Interviewer: The target is a DUF3037 domain-containing protein from Actinomycetes: MKIPYEYAVIQAVPRIERGELINVGVVLYCQRQDFLDARTHLDPDRLRALDPAADVPAIGAALAAWGRTCAGGGPSAGMKLGERFRWLVAPRSTILRAGPVHMGLAEDPAAELERLADLLVR

The starting minibinder is: NYNFDPDGMIREADEGMATAKKIGAATDSEELQHLADTVIDSGDDLKREANRIKNEGADDEAAEFLNFAQADFRLQFQRMMNEAIRLAQ

A model of the two together, with the target as the first chain:
């Protein structure tokens, strides 16, 4: 049975003033299965192509925090999953940020997350 | 120093949630039903944060959460209404 989910691509914008970005992950929320998770992939060569001075280890560490936030760590630990997802994907002008939120239908949110990561990030 | 209208925010949430309940009950669209449920959920969040400010007063953290909750509720309501309009065309 297919059920609704929401997702957003996680984007790295190493030089905010230029607005150039690469996809570095996907975060996905499915209310009906109480599912919130992310998949990340940071390619250092792609990042340095946009900004040769990019601090790849710092961006990688910040990206790992998205996974911890999904699992209930960090400042959002008291939030319900839906609230946590909406906090993560709120529009921001930061080096790491979410793109637009999309909605879909899937039978298995975990499998859909892997599919989207393969399609949009890797 | 904060200048919020928590009663106005609660009224806004109640009105939007009532609309979402009607839309969700009237549609066969799984997508629109989900968007309506999201409006209801975010409206509950907004009411919680507004009541917290009414009862306990505001600090920087509470103000941040309330401002986020209001912006989020309005965004989710817009998303629901856009989809409802699209399906009616």

Designer: All structures and binding effects here come from computation rather than measurement.

Interviewer: Do S to E at position 42 and F to Y at position 68 of the binder weaken binding?

Designer: Yes, predicted binding falls sharply. Originally, S42 on the binder's second helix grazes target R86, while F68 on the third rests against target R86 and W87. The mutant has no reliable placement, so neither substitution can be singled out.

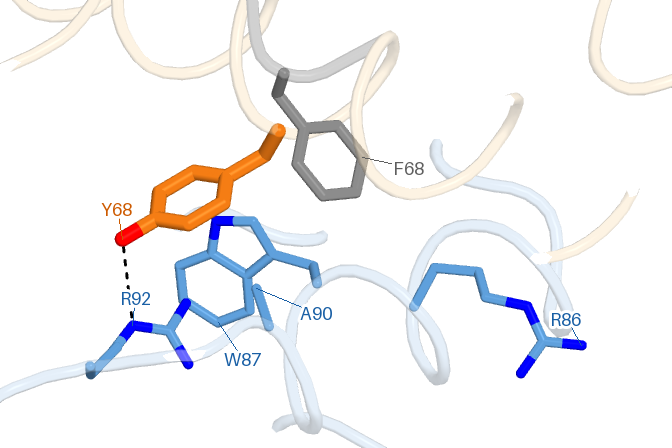
F to Y at position 68, with the old side chain gray, the new one orange, and target R86, W87, A90 and R92 blue. The close-ups each come from a single predicted structure, whose polar contacts are dashed; the discussion ignores those that don't recur across predictions.

Interviewer: Would E to I at position 31 improve on the starting design?

Designer: Yes, a large predicted improvement, and this becomes the baseline. Both side chains lie against target strand residues M103 and L105, but isoleucine probably suits that nonpolar patch better than a charged glutamate does.

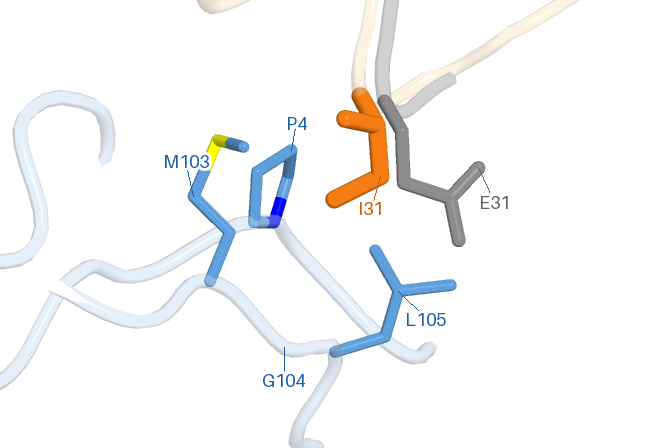
E to I at position 31, beside target M103 and L105.

Interviewer: How would you categorise S to A at position 42 with D to S at position 59?

Designer: Affinity-neutral in the prediction, so the baseline stays. Alanine skims target R86 just as serine does, and position 59, in a loop, makes no lasting target contact either way.

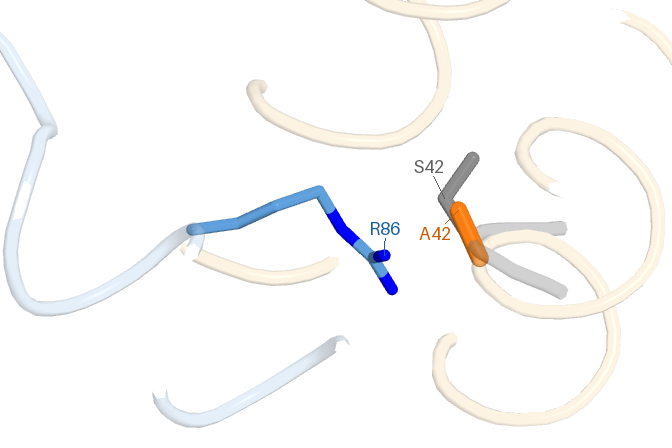
S to A at position 42, beside target R86.

Interviewer: What is the impact of D to N at position 45?

Designer: Computed binding strength increases, and N45 is carried forward. Aspartate forms salt bridges with target K80 and R86 but sits against the negative target E83. Asparagine keeps touching E83 and hydrogen-bonds to K80. Removing the repulsion apparently outweighs losing the bridges.

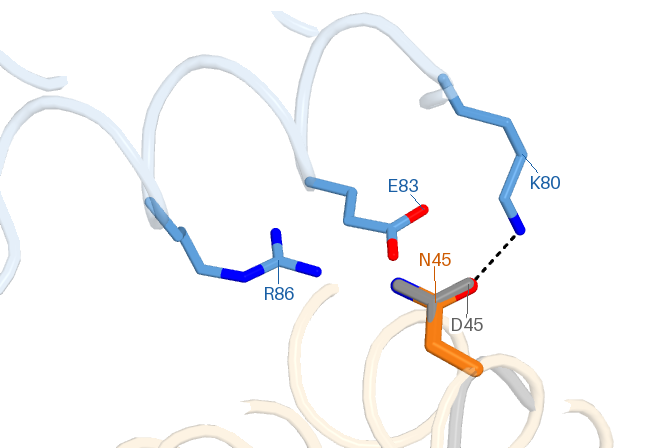
D to N at position 45, among target K80, E83 and R86.

Interviewer: Is the interaction likely to be reinforced by E to W at position 30?

Designer: No, it is predicted to be badly undermined. Glutamate touches target P4 and pairs with target R32. Tryptophan spreads over target P4, M103, G104 and L105, but the salt bridge goes, and binder I31 loses L105. Those losses may outweigh the added surface.

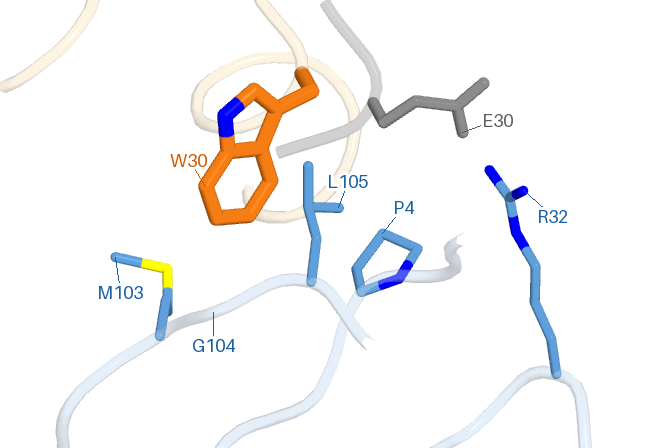
E to W at position 30, with target P4, R32 and M103 to L105.

Interviewer: Do E to R at position 30 and D to Q at position 41 weaken binding?

Designer: Yes, severely in the prediction, and no dependable bound arrangement emerges. In the baseline, E30 pairs with target R32, and D41 with target K80 and R86. Removing both acids plausibly spoils that charge matching.

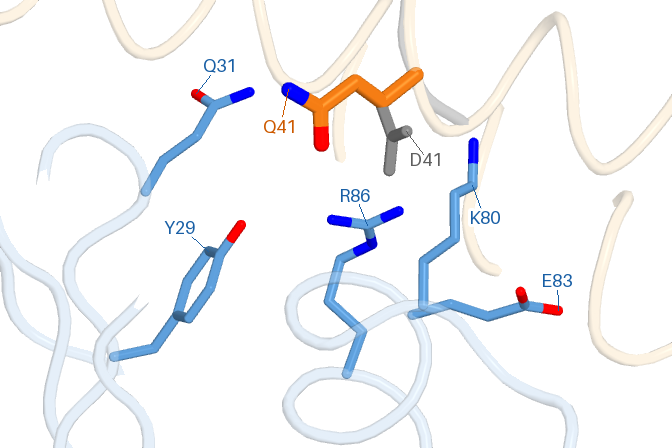
D to Q at position 41, overlaid on the earlier design's pose, with target K80, E83 and R86.

Interviewer: Would a mutant with D to T at position 37 and D to Q at position 41 improve on the baseline?

Designer: No, a major predicted setback. Position 37 only brushes target Q31 either way. Q41 gives up the bridges to target K80 and R86, and binder N45 loses its hydrogen bond to K80. I suspect the missing charge at 41, though it is not isolated here.

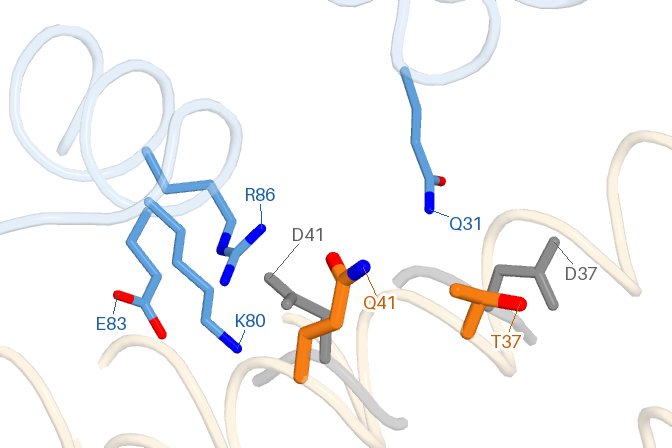
D to T at position 37 and D to Q at position 41, with target Q31, K80, E83 and R86.

Interviewer: Categorise E to W at position 30 combined with E to H at position 49.

Designer: Affinity-enhancing, as modelled, and both join the baseline. W30 again trades target R32 for the patch at P4 and M103 to L105. H49 replaces a repulsion from target E83 with a hydrogen bond to it. Since tryptophan alone fares badly on the same baseline, histidine makes the difference, probably through that friendlier contact.

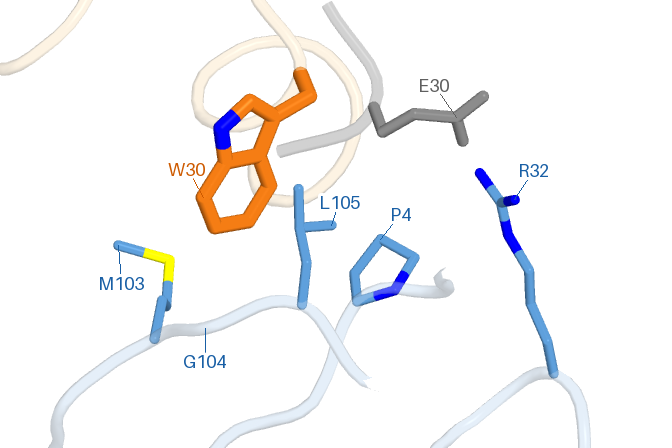
E to W at position 30, near target P4, R32 and M103 to L105.

Interviewer: What does D to F at position 72 do to binding strength?

Designer: Predicted strength drops steeply, and the mutant cannot be placed with confidence. D72, on the third helix, lies against target R86 and forms a salt bridge with it. Phenylalanine cannot supply that charge and may be too bulky.

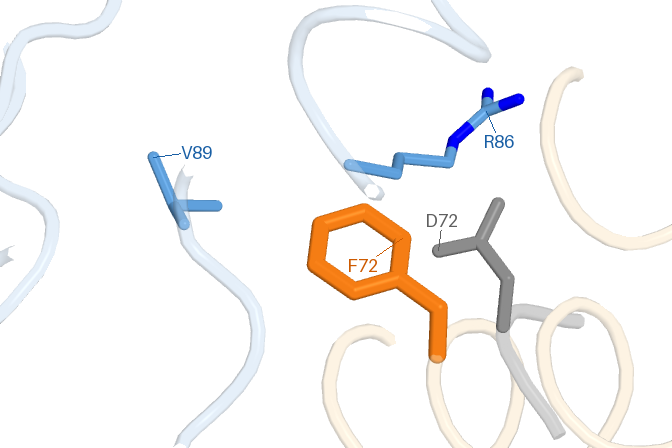
D to F at position 72, beside target R86 and V89.

Interviewer: Are I to E at position 31 and L to Y at position 46 likely to reinforce the interaction?

Designer: Yes, reinforcement is predicted, and both are kept. Position 31 touches target M103 either way, position 46 has no stable target contact, and binder H34 loses its hydrogen bond to target E6. These contacts don't explain the gain. Isoleucine may matter less now that W30 covers target L105.

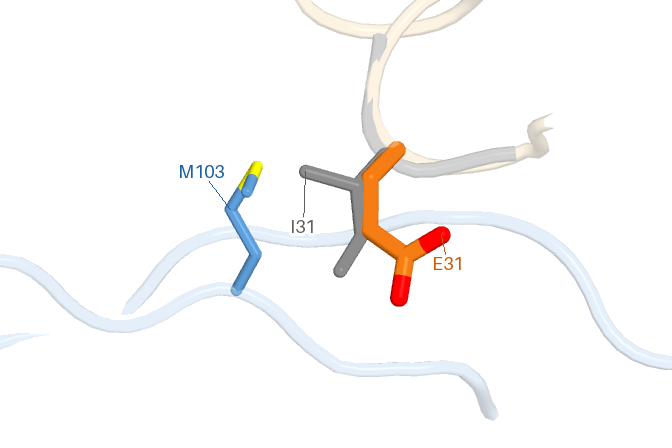
I to E at position 31, beside target M103.

Interviewer: Do W to I at position 30 and N to D at position 45 weaken binding?

Designer: Yes, they are predicted to. Of tryptophan's partners, isoleucine retains only target P4. Aspartate regains the bridges to target K80 and R86, along with the repulsion from target E83. Either substitution could contribute.

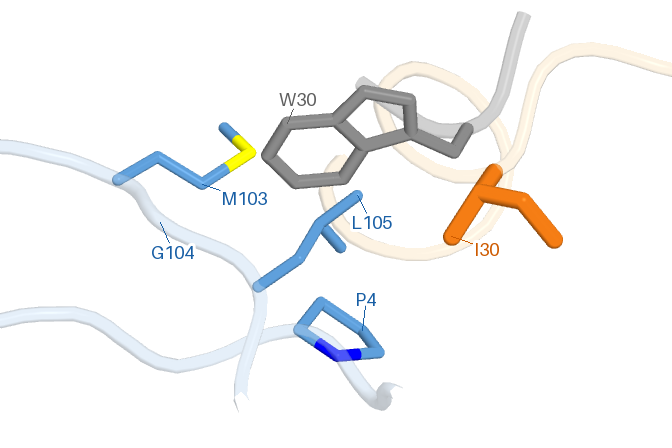
W to I at position 30, with target P4 and M103 to L105.

Interviewer: Would H to Y at position 34 with N to D at position 45 make a better baseline?

Designer: No, a computed setback. Tyrosine keeps histidine's contacts with target P4, E6 and M103 and adds a hydrogen bond to E6. Aspartate again puts negative charge beside target E83, a plausible cost, but tyrosine's own effect remains unknown.

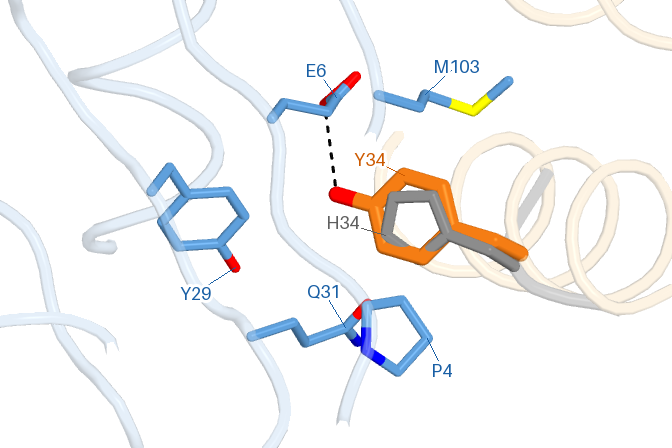
H to Y at position 34, near target P4, E6 and M103.

Interviewer: Which category fits W to E at position 30?

Designer: Strongly affinity-reducing, by prediction. Tryptophan's broad packing disappears, and glutamate merely grazes target K2 and L105 without recovering its bridge to target R32. That may be why glutamate beats tryptophan in the earlier setting but loses in this one.

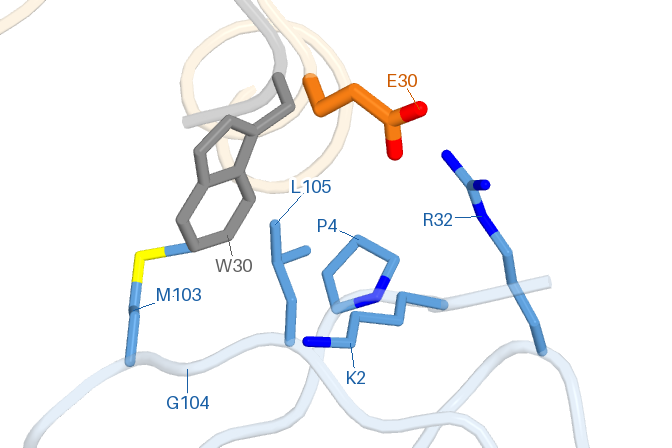
W to E at position 30, with target K2, P4, R32 and L105.

Interviewer: Identify the impact of W to I at position 30 alone.

Designer: Modelled binding strength decreases. Isoleucine holds target P4 but misses M103, G104 and L105. Being nonpolar seems insufficient without the reach of a large ring.

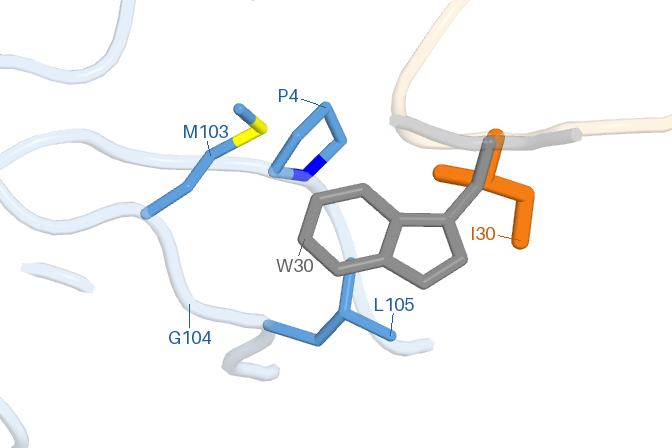
W to I at position 30, beside target P4, M103, G104 and L105.

Interviewer: Should we expect reinforcement from W to Y at position 30 with Q to W at position 76?

Designer: No, the predicted interaction is greatly undermined. Tyrosine keeps tryptophan's partners except target G104, and position 76 still leans on target R86. Elsewhere, binder L35 loses target M103, and binder R79 loses its bridge to target E6. Bulk at 76 might shift the helices, but either substitution could be responsible.

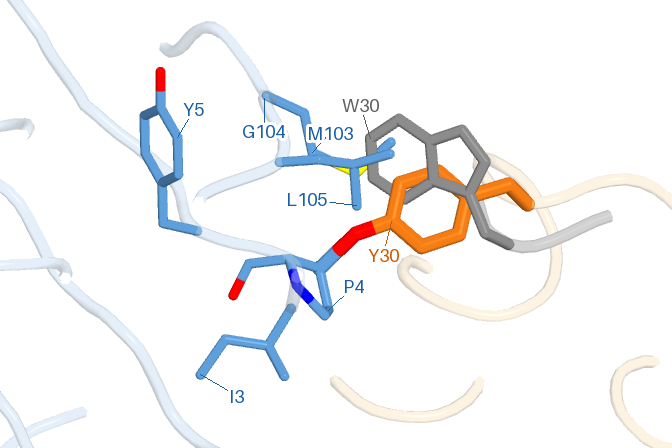
W to Y at position 30, with target P4 and M103 to L105.

Interviewer: Does S to W at position 42 weaken binding?

Designer: Yes, by a wide predicted margin. Where serine hardly reaches target R86, tryptophan presses on target G82, E83 and R86, and binder D41 and D72 both lose their bridges to that arginine. The ring appears to disrupt pairings worth more than its new contacts.

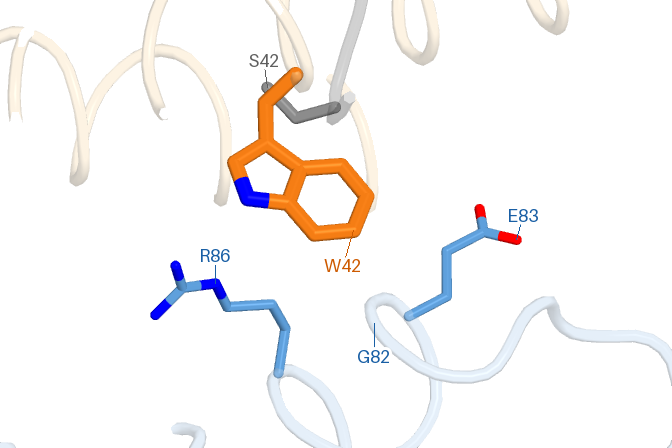
S to W at position 42, beside target G82, E83 and R86.

Interviewer: Would trading the baseline for W to S at position 30 plus S to L at position 42 help?

Designer: No, a large setback is predicted, with no trustworthy bound structure. Serine is presumably too small to cover W30's patch on the target, and leucine may crowd target R86, but their effects cannot be separated.

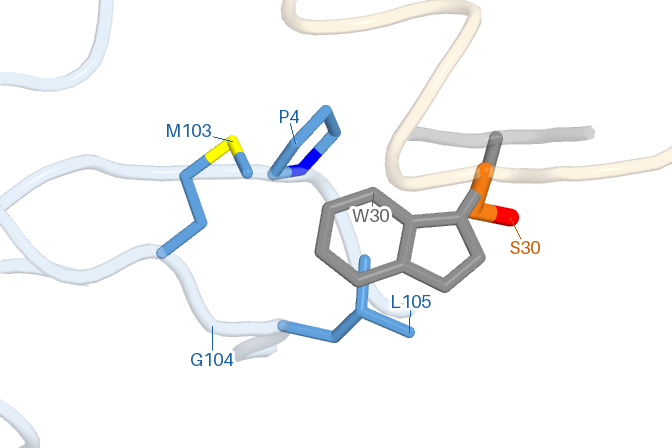
W to S at position 30, with target P4 and M103 to L105.

Interviewer: How do you classify D to H at position 37 with T to N at position 38?

Designer: Affinity-reducing, as computed. Histidine turns a glancing contact with target Q31 into packing and a hydrogen bond. Asparagine bonds to target E6 but abandons threonine's contact with target R86. Polar groups must shed water to pair, so the new bonds may not repay that loss.

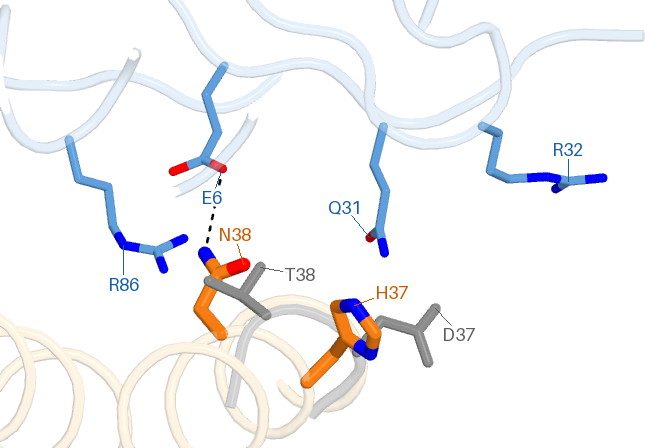
D to H at position 37 and T to N at position 38, with target E6, Q31, R32 and R86.

Interviewer: How do N to K at position 45 and F to L at position 65 affect binding strength?

Designer: Predicted strength decreases greatly, and the binder's placement becomes uncertain. In the baseline, N45 meets target E83 and F65 meets target M79. Lysine could attract E83 yet be repelled by target K80 and R86, while leucine offers M79 less surface. Both explanations are tentative.

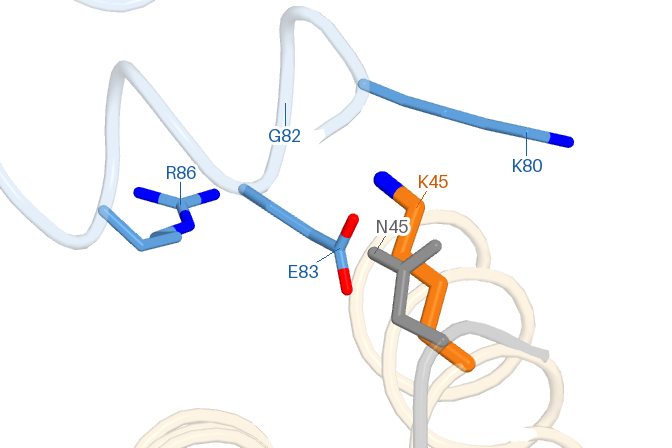
N to K at position 45, among target K80, G82, E83 and R86.

Interviewer: Which design comes out best overall?

Designer: The one carrying W30, N45, Y46 and H49, with position 31 back at glutamate. It is predicted to bind far better than the start, with a confidently modelled interface: NYNFDPDGMIREADEGMATAKKIGAATDSWELQHLADTVIDSGDNYKRHANRIKNEGADDEAAEFLNFAQADFRLQFQRMMNEAIRLAQ

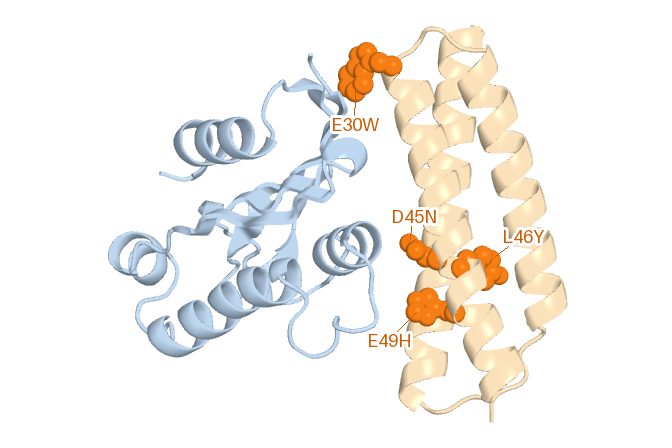
The final complex, with the target pale blue, the binder pale orange, and side chains that differ from the start as orange spheres.

Interviewer: What does this target want from a binder?

Designer: The predictions favor acids at binder positions 41 and 72 to hold target R86, with T38, F68 and Q76 packed around it and a small serine or alanine at 42. Near target E83, they favor polar, non-acidic side chains at 45 and 49, alongside the salt bridge from binder R48.

On the target's strands, they favor tryptophan at 30 across P4 and M103 to L105, though only in designs that also carry H49. Binder E31, H34 and L35 adjoin target M103, and binder R79 pairs with target E6. Binder F65 and F68 cover target M79 and W87, although neither is varied alone.

The things to avoid are bulk at 42, an acid at 45, shrinking W30 in this setting, and losing the acids around target R86. Extra contacts do not appear to help when they cost that arginine its salt bridges.